Scientist: The target is RelE, the toxin of a bacterial addiction module. Its sequence is: MKLIFDPRAEKFLDKIRDKERTKVFEYILLFEEYGFELDNRYLKKVTKNIWELRPKNIRLFFIKRATNYLIVHAMYKKSQKITKKTLKLLEKRIKSYL

The binder is an antibody Fv, starting as: VH: QVQLVESGAEVKKPGSSVKVSCKASGGSFSRYVLSWVRQAPGRGLEWMGRFIPRYGTANYAQNFPGRVTITADKSTSTVYMELRSLTSDDTAVYYCARISIPFVFGVWGQGTMVTVSS VL: AIRMTQSPSTLSASVGDRVTITCRASQTIDNYLAWYQQKPGKAPKLLIYDSSKLHSGVPSRFSGSGSGTEFTLTISSLQPDDFATYYCQQNYDDDEFTFGQGTRLEIK

In silico complex, binder last:
């Protein structure tokens, strides 16, 4: 199983600090090896179809797509709970892949 | 089964550098997160840093400011650790280890003794 | 960095004894603690992760417990093969892994 990036999510990774990017990559490898066995420190369900990886203060939102998983959005954590604005963005991006 | 085999023992002078290698086999090197951990004689374990071959990125422990560089050669499935500006306090066994079960060290190399003396 | 302190530094015991080794963290680390066994001249071997989960192939006489700042490793019936030094490691701060200073278990 593999995590693939939406170009906009990939652009976010290009802008963050090197230490942050390395942590993101570690969490991607953790998910590719352990999948949904990862606990809430690493991986949390956002909605029925959307999950988030949680590398420190960064959030990677992804969906299942065919045989892979697609990271549709990446951002710094803004609050303890995902905002309505973020949920609307995620839903809009997911529709563009349908 | 993942195996890690390190380079041989080294004797170095103060002020010099050492580069230890760790060859990985029995799995997909690009999926590894590899660390270096050292142990001075009669002392405990000290994490030095990690490297992710797939992405070519590293993180380093704060105790080694600017002295450690970890690199890899994907074609030979080998990770390297270079420690610069050696002192006698750097005399230790240097282990490479694979991070597995999130953030614990499940597979270890045999260790490389590095002795720093005049 | 999170400081890990083990006690005792050295422990002498006989085959068949129940032994307990303690590890204390300088701040809460939840249950993100591992235990390693190291024999002379060998690399460390993972015993326990997440405070209490046995790694594959580890004998059931080994057990771990604790959360927050205090953790224990227990060997319920000491065997000759258990002569070794034991290290705890926190992975709560996965940017700066730290180990306890070790506990040497000597078998009489």
């Amino acid at each position: 199983m593999k995590l693939i990036f939406d170009p906009r999510a990939e652009k976010f990774l290009d802008k963050i600090r090197d230490k942050e990017r390395t942590k993101v990559f570690e969490y991607i490898l953790l998910f590719e090896e352990y999948g949904f066995e990862l606990d809430n420190r690493y991986l949390k369900k956002v909605t029925k179809n959307i999950w988030e990886l949680r590398p420190k203060n960064i959030r990677l939102f992804f969906i299942k797509r065919a045989t892979n998983y697609l990271i549709v959005h990446a951002m710094y954590k803004k609050s303890q709970k995902i905002t309505k604005k973020t949920l609307k963005l995620l839903e809009k991006r997911i529709k563009s892949y349908l | 089964q993942v195996q890690l085999v390190e380079s041989g023992a080294e004797v170095k002078k103060p002020g010099s550098s050492v580069k230890v290698s760790c060859k990985a086999s029995g799995g997909s090197f690009s999926r590894y997160v590899l660390s270096w951990v050292r142990q001075a004689p009669g002392r405990g374990l000290e994490w030095m840093g990690r490297f992710i071959p797939r992405y070519g990125t590293a993180n380093y422990a704060q105790n080694f400011p600017g002295r450690v560089t970890i690199t890899a050669d994907k074609s030979t499935s080998t990770v390297y650790m270079e420690l610069r500006s050696l002192t006698s306090d750097d005399t230790a066994v240097y282990y490479c280890a694979r991070i597995s079960i999130p953030f614990v060290f499940g597979v270890w190399g045999q260790g490389t003794m590095v002795t720093v003396s005049s | 960095a999170i400081r890990m302190t083990q006690s005792p530094s050295t422990l002498s015991a006989s085959v068949g004894d129940r032994v307990t080794i303690t590890c204390r963290a300088s701040q809460t680390i939840d249950n993100y603690l591992a235990w390693y066994q190291q024999k002379p001249g060998k690399a460390p071997k993972l015993l326990i992760y997440d405070s209490s989960k046995l790694h594959s192939g580890v004998p059931s006489r080994f057990s771990g417990s604790g959360s927050g700042t205090e953790f224990t490793l227990t060997i319920s019936s000491l065997q000759p093969d258990d002569f070794a030094t034991y290290y705890c490691q926190q992975n709560y701060d996965d940017d700066e892994f730290t180990f306890g200073q070790g506990t040497r278990l000597e078998i009489k």

What is the site like?

Colleague: It centres on a helix, where Phe25, Tyr27, Leu29 and Leu30 lie among charged residues such as Lys23 and Glu26. Loops add Asp39, Arg41, Tyr42 and Lys56. All structures and binding effects here are computed, not measured. Numbering is sequential along each chain, and residues without a heavy-chain or light-chain label are the target's.

Scientist: The starting design is the reference until a variant beats it. Heavy-chain Val33 in CDR-H1 grazes Glu26 and Leu29, heavy-chain Thr57 in CDR-H2 hydrogen-bonds to Thr22 and touches Phe25, and light-chain Tyr32 in CDR-L1 rests against Arg41. What's the predicted effect on binding of heavy-chain p.Val33Ile/p.Thr57Ala with light-chain p.Tyr32Arg?

Colleague: Positive. The gain is large, and this becomes the reference. Isoleucine fits against Glu26 and Leu29, while alanine keeps only a packing contact with Thr22. Arginine forms a salt bridge with Asp39, despite lying against the positive Arg41. Fuller packing and the new charge pair may both help, but their contributions can't be separated.

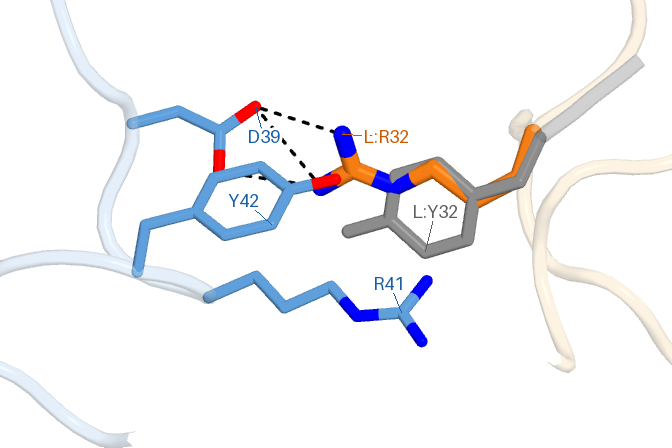
Light-chain p.Tyr32Arg, with the old side chain gray, the new one orange, and target Asp39, Arg41 and Tyr42 blue. Dashes in these pictures mark polar contacts in a single prediction; the text goes by what most predictions agree on, which may be fewer bonds.

Scientist: Heavy-chain Arg54 in CDR-H2 touches Leu29 and pairs with Glu32. What does p.Arg54Gly do to the strength of the complex?

Colleague: Nothing notable is predicted, so the reference stays. Both contacts go, but heavy-chain Arg31 takes over the salt bridge with Glu32, which may compensate.

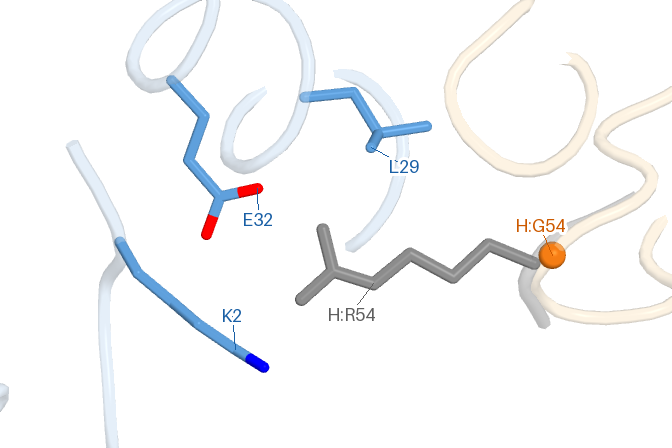
Heavy-chain p.Arg54Gly with target Lys2, Leu29 and Glu32.

Scientist: Heavy-chain Ile33 sits against Glu26 and Leu29, heavy-chain Arg98 in CDR-H3 pairs with Glu33, and light-chain Arg32 pairs with Asp39. Does heavy-chain p.Ile33Asn/p.Arg98Asn with light-chain p.Arg32Glu make the association less stable?

Colleague: Yes, the modelled association is less stable. Heavy-chain Asn33 hydrogen-bonds to Glu26 but leaves Leu29, and both arginines' salt bridges disappear. New bridges form elsewhere, to Glu33 and Arg41, apparently without covering the combined losses.

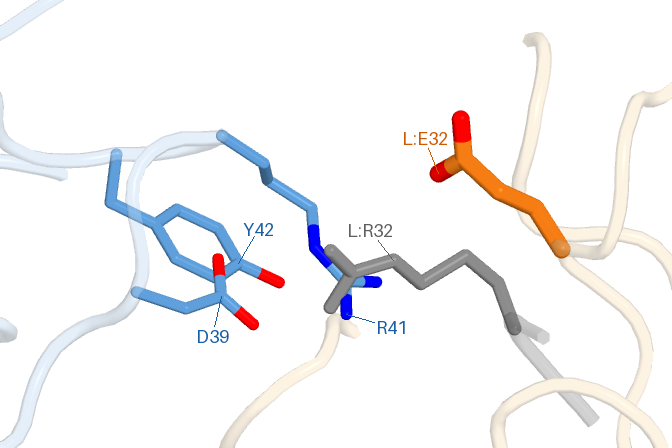
Light-chain p.Arg32Glu with target Asp39, Arg41 and Tyr42.

Scientist: Heavy-chain Tyr55 in CDR-H2 lies on Phe25 and Leu29. Is binding diminished in the p.Tyr55Arg variant?

Colleague: Yes, predicted binding is diminished. Arginine keeps Phe25 but leaves Leu29, pairing with Asp18 while coming close to the positive Arg21. A charged side chain probably covers this hydrophobic patch less well than a ring.

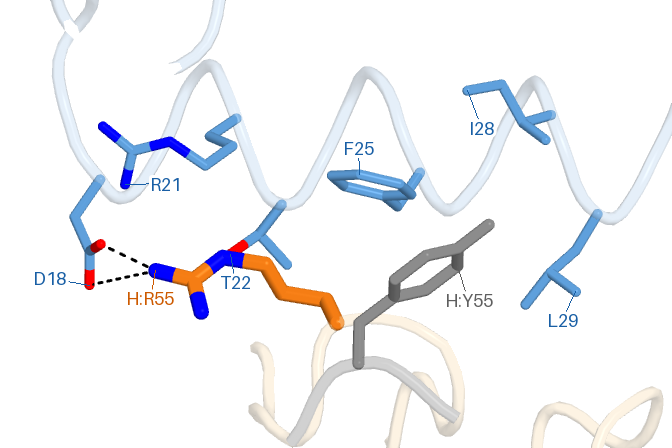
Heavy-chain p.Tyr55Arg with target Asp18, Arg21, Phe25 and Leu29.

Scientist: Light-chain Tyr92 in CDR-L3 hydrogen-bonds to Arg41 through its backbone. If p.Tyr92Phe were the only difference from the reference, would binding remain the same?

Colleague: Yes, it is expected to stay about the same. Phenylalanine keeps the backbone bond, which needs no side-chain hydroxyl. The substitution isn't carried forward.

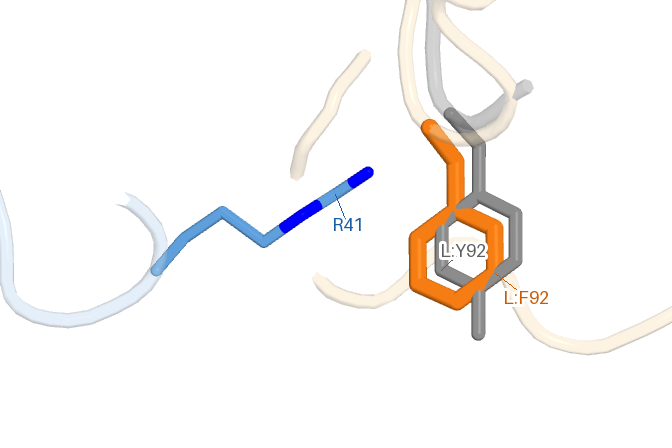
Light-chain p.Tyr92Phe with target Arg41.

Scientist: Heavy-chain Ser30 in CDR-H1 skims Leu29, and heavy-chain Tyr55 covers Phe25 and Leu29. Light-chain Asp94 in CDR-L3 pairs with Lys23, Arg41 and Lys56 and hydrogen-bonds to Tyr27. What's the effect of heavy-chain p.Ser30Thr/p.Tyr55Trp with light-chain p.Asp94Lys on binding?

Colleague: Strongly negative, in the prediction. Threonine remains peripheral, and tryptophan keeps both contacts and adds Ile28. Lysine retains only a backbone hydrogen bond to Lys23. Putting a positive charge among three basic residues is the likeliest cause, though this variant doesn't isolate it.

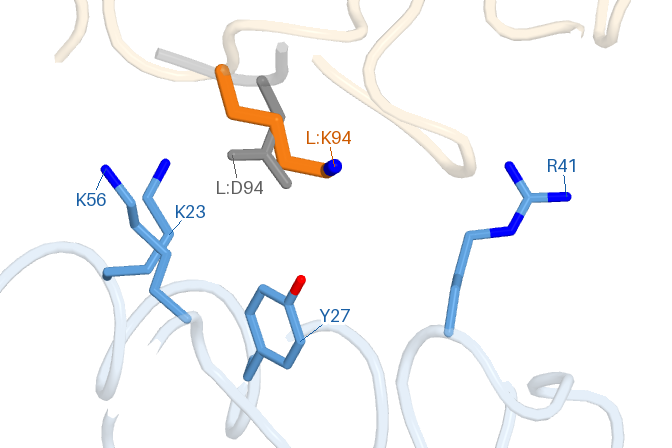
Light-chain p.Asp94Lys with target Lys23, Tyr27, Arg41 and Lys56.

Scientist: Heavy-chain Arg50 in CDR-H2 pairs with Glu26, heavy-chain Phe103 in CDR-H3 nestles among Glu26, Tyr27, Leu30 and Tyr42, and light-chain Asp94 engages that basic cluster. What does heavy-chain p.Arg50Glu/p.Phe103Pro with light-chain p.Asp94Tyr do to the complex?

Colleague: It is predicted to weaken it. Glutamate pairs with Lys23 but sits near the negative Glu26. Proline touches only Arg41, and tyrosine packs and hydrogen-bonds in the cluster without salt bridges. Lost aromatic packing and poorer charge matching could both contribute.

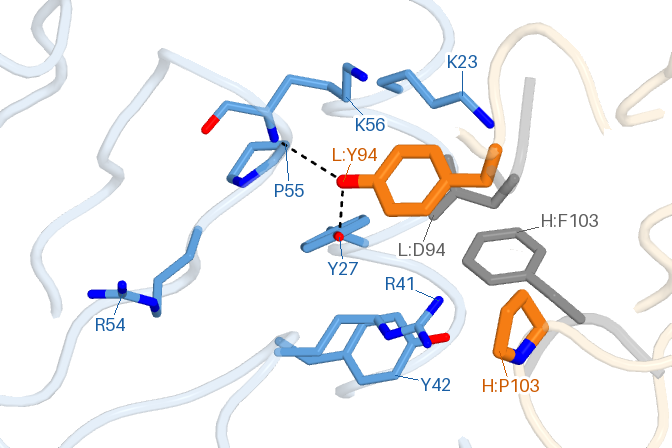
Light-chain p.Asp94Tyr and heavy-chain p.Phe103Pro with target Lys23, Tyr27, Arg41, Tyr42 and Lys56.

Scientist: Heavy-chain Ser30 brushes Leu29, and heavy-chain Ile33 contacts Glu26 and Leu29. Light-chain Asp95 in CDR-L3 touches Lys19 and pairs with Lys23 and Lys56. Does heavy-chain p.Ser30Thr/p.Ile33Ala with light-chain p.Asp95Arg make the association less stable?

Colleague: Yes, it is computed to be far less stable. The binder's placement is too uncertain to describe new contacts. Arginine might repel the lysines, and alanine might leave a gap, but that is inference from chemistry alone.

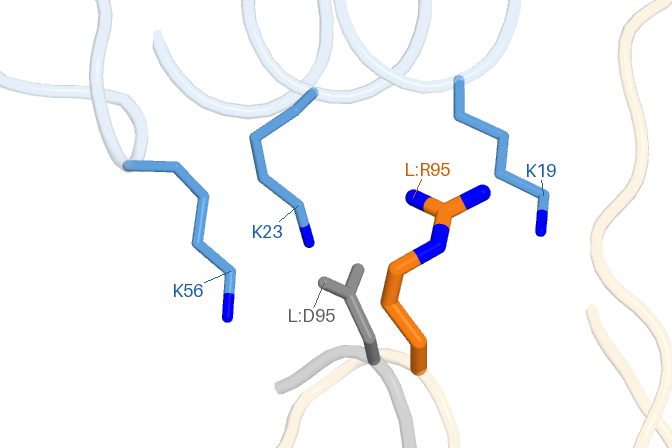
Light-chain p.Asp95Arg with target Lys19, Lys23 and Lys56.

Scientist: Heavy-chain Ser100 in CDR-H3 only just reaches Tyr34. Is binding diminished in the p.Ser100Gly variant?

Colleague: No, predicted binding is about the same, and the reference stands. Glycine lightly brushes Leu30 and Tyr34, and the serine side chain seems to contribute little.

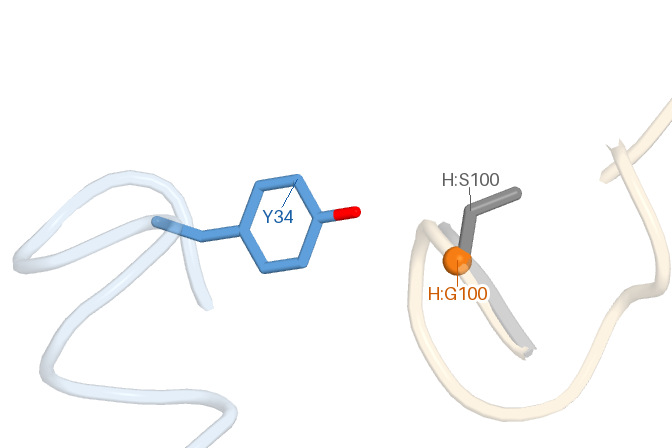
Heavy-chain p.Ser100Gly with target Tyr34.

Scientist: Heavy-chain Ser30 and Ser100 graze Leu29 and Tyr34 respectively, while light-chain Asp94 makes its three salt bridges. If heavy-chain p.Ser30Val/p.Ser100Pro and light-chain p.Asp94Arg were the only differences from the reference, would binding remain the same?

Colleague: No, it is expected to fall sharply, and no reliable arrangement of the complex emerges. A positive charge facing the basic cluster is again a plausible cause, although proline could also distort CDR-H3.

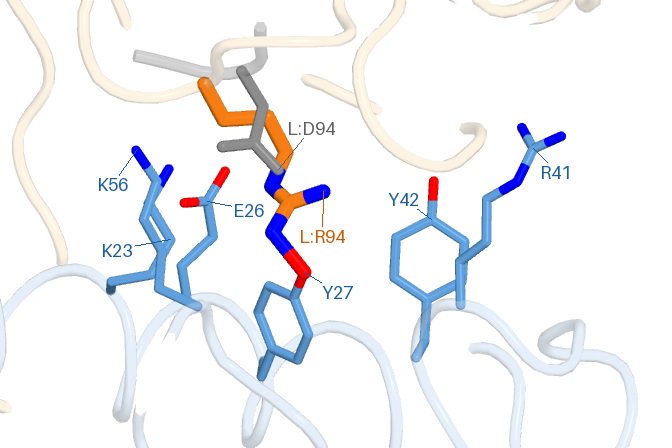
Light-chain p.Asp94Arg with target Lys23, Tyr27, Arg41 and Lys56.

Scientist: Heavy-chain Tyr32 in CDR-H1 has only a glancing contact with Leu29. What's the predicted effect of p.Tyr32Leu on binding?

Colleague: Neutral. Leucine is just as marginal, suggesting the ring does little at the interface. The reference keeps its tyrosine.

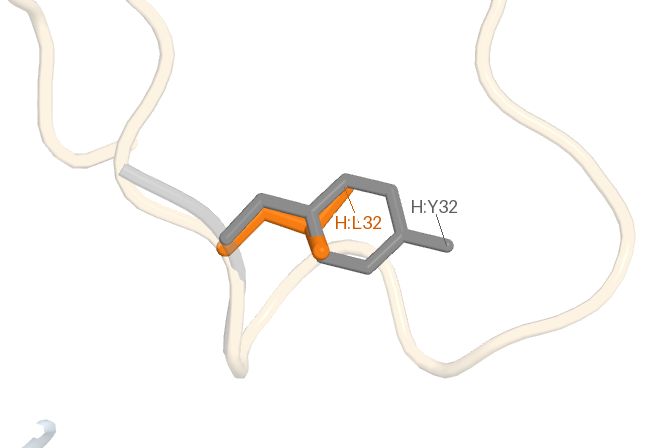
Heavy-chain p.Tyr32Leu, with no target residue near enough to draw.

Scientist: Heavy-chain Ile52 in CDR-H2 presses against Phe25, Glu26 and Leu29. What does p.Ile52Leu do to the strength of the complex?

Colleague: It strengthens the modelled complex, and this variant becomes the reference. Leucine touches the same residues, so the contacts don't explain the gain. Branching farther from the backbone may let it fit the helix more comfortably.

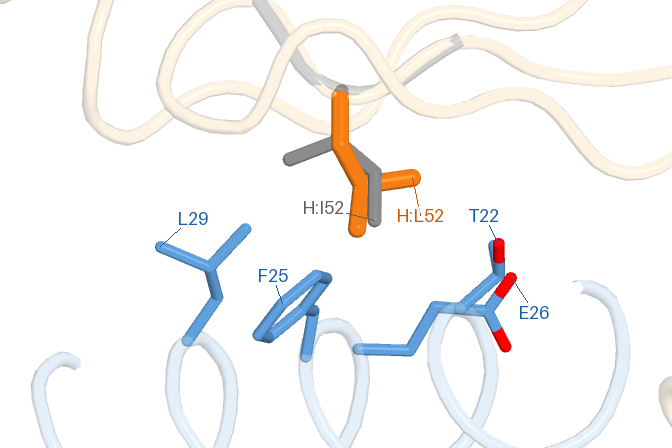
Heavy-chain p.Ile52Leu with target Thr22, Phe25, Glu26 and Leu29.

Scientist: Heavy-chain Arg31 in CDR-H1 skims Leu29 and Glu33. Does p.Arg31Asn make the association less stable?

Colleague: No, computed stability is about the same, so the reference holds. Asparagine still grazes Leu29. Light-chain Asp94 loses its backbone hydrogen bond to Lys23, apparently at little cost.

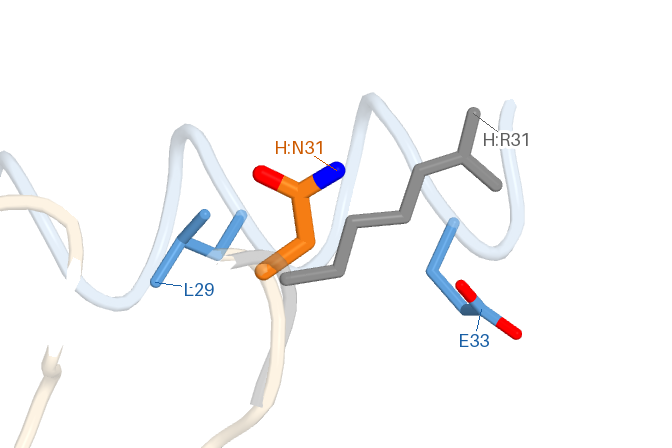
Heavy-chain p.Arg31Asn with target Leu29 and Glu33.

Scientist: Heavy-chain Tyr55 still spans Phe25 and Leu29. Is binding diminished in the p.Tyr55Leu variant?

Colleague: Yes, it is predicted to be diminished. Leucine contacts Thr22 and Phe25 but misses Leu29, and heavy-chain Ala57 loses Thr22, just as with arginine here. Hydrophobicity alone seems insufficient, and the ring's reach probably matters.

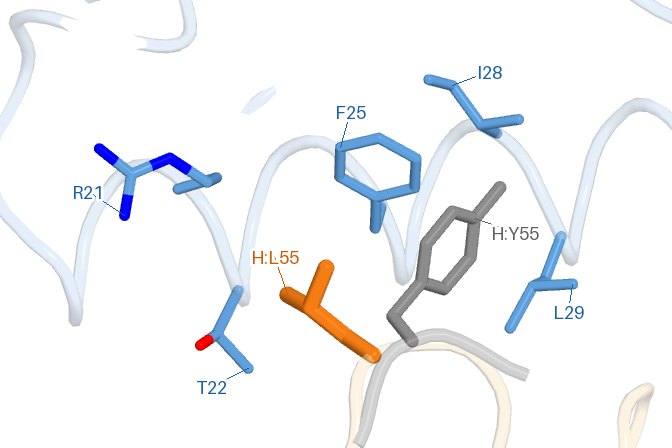
Heavy-chain p.Tyr55Leu with target Thr22, Phe25 and Leu29.

Scientist: Heavy-chain Leu52 and Tyr55 share the target's Phe25 and Leu29 patch, while nearby heavy-chain Ala58 brushes Thr22. What's the effect of p.Leu52Tyr/p.Tyr55Val/p.Ala58Val on binding?

Colleague: The computed effect is strongly negative. The new tyrosine hydrogen-bonds to Glu26 and keeps Leu29 but loses Phe25, and neither valine holds a steady contact. Uncovering Phe25 from both positions may explain the drop, though no single substitution can be blamed.

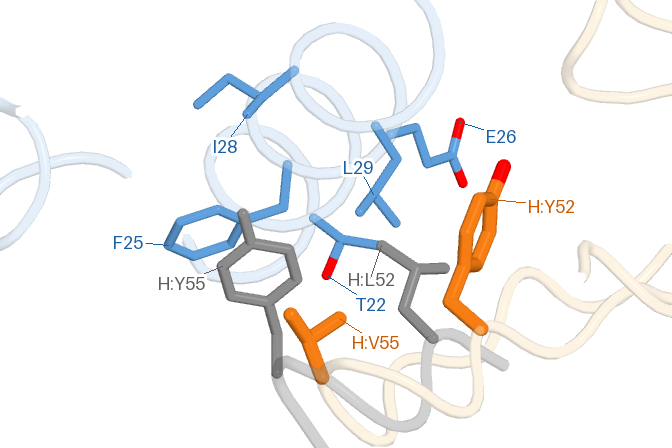
Heavy-chain p.Leu52Tyr/p.Tyr55Val with target Phe25, Glu26 and Leu29.

Scientist: Heavy-chain Arg54 contacts Leu29 and Glu32, heavy-chain Ala58 grazes Thr22, and heavy-chain Phe103 sits among Tyr27, Leu30 and Tyr42. What does p.Arg54His/p.Ala58Ile/p.Phe103Arg do to the strength of the complex?

Colleague: It is predicted to weaken it greatly. Histidine makes no lasting contact, isoleucine stays marginal, and arginine keeps only Tyr42. Since glycine is tolerated at heavy-chain position 54, losing the phenylalanine is the leading suspect, though it isn't tested alone.

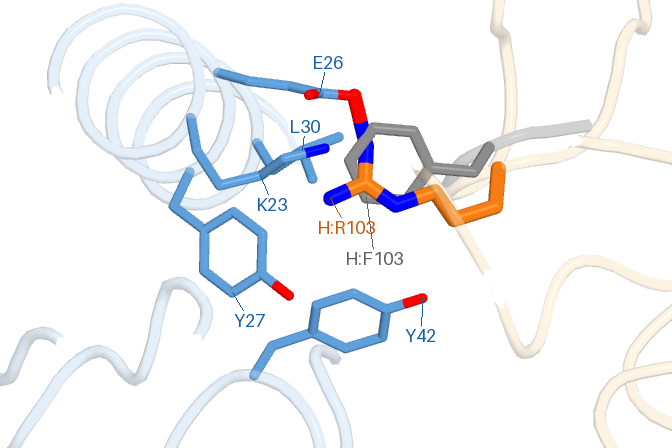
Heavy-chain p.Phe103Arg with target Tyr27, Leu30 and Tyr42.

Scientist: Which design is best overall?

Colleague: The one carrying heavy-chain p.Val33Ile/p.Ile52Leu/p.Thr57Ala and light-chain p.Tyr32Arg. Its interface is confidently modelled, and it is predicted to bind far better than the start. Its sequence is: VH: QVQLVESGAEVKKPGSSVKVSCKASGGSFSRYILSWVRQAPGRGLEWMGRFLPRYGAANYAQNFPGRVTITADKSTSTVYMELRSLTSDDTAVYYCARISIPFVFGVWGQGTMVTVSS VL: AIRMTQSPSTLSASVGDRVTITCRASQTIDNRLAWYQQKPGKAPKLLIYDSSKLHSGVPSRFSGSGSGTEFTLTISSLQPDDFATYYCQQNYDDDEFTFGQGTRLEIK

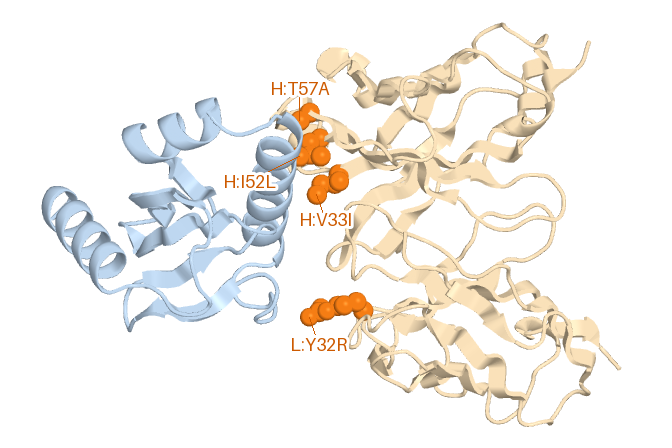
The whole final complex, with the target pale blue, the binder pale orange, and side chains that differ from the start as orange spheres.

Scientist: So what does this target want from a binder?

Colleague: The predictions favor hydrophobic cover along the helix, bordered by matched charges. Phe25 and Leu29 suit heavy-chain Leu52 and the aromatic heavy-chain Tyr55, the preferences best supported by single substitutions. Heavy-chain Pro102 and Phe103 cover the neighbouring target patch around Leu30 and Tyr42. Heavy-chain Ile33, heavy-chain Ala57 and light-chain Arg32 are favored as a group.

For charge, they favor acidic light-chain Asp94 and Asp95 facing the target's Lys23 and Lys56 region, with heavy-chain Arg50 opposite Glu26 and light-chain Arg32 opposite Asp39, although that evidence comes from combined substitutions. Heavy-chain positions 31, 32, 54 and 100 and light-chain position 92 each tolerate the one substitution tried alone. The predictions argue against positive residues at light-chain positions 94 and 95, and against giving up the rings at heavy-chain positions 55 and 103.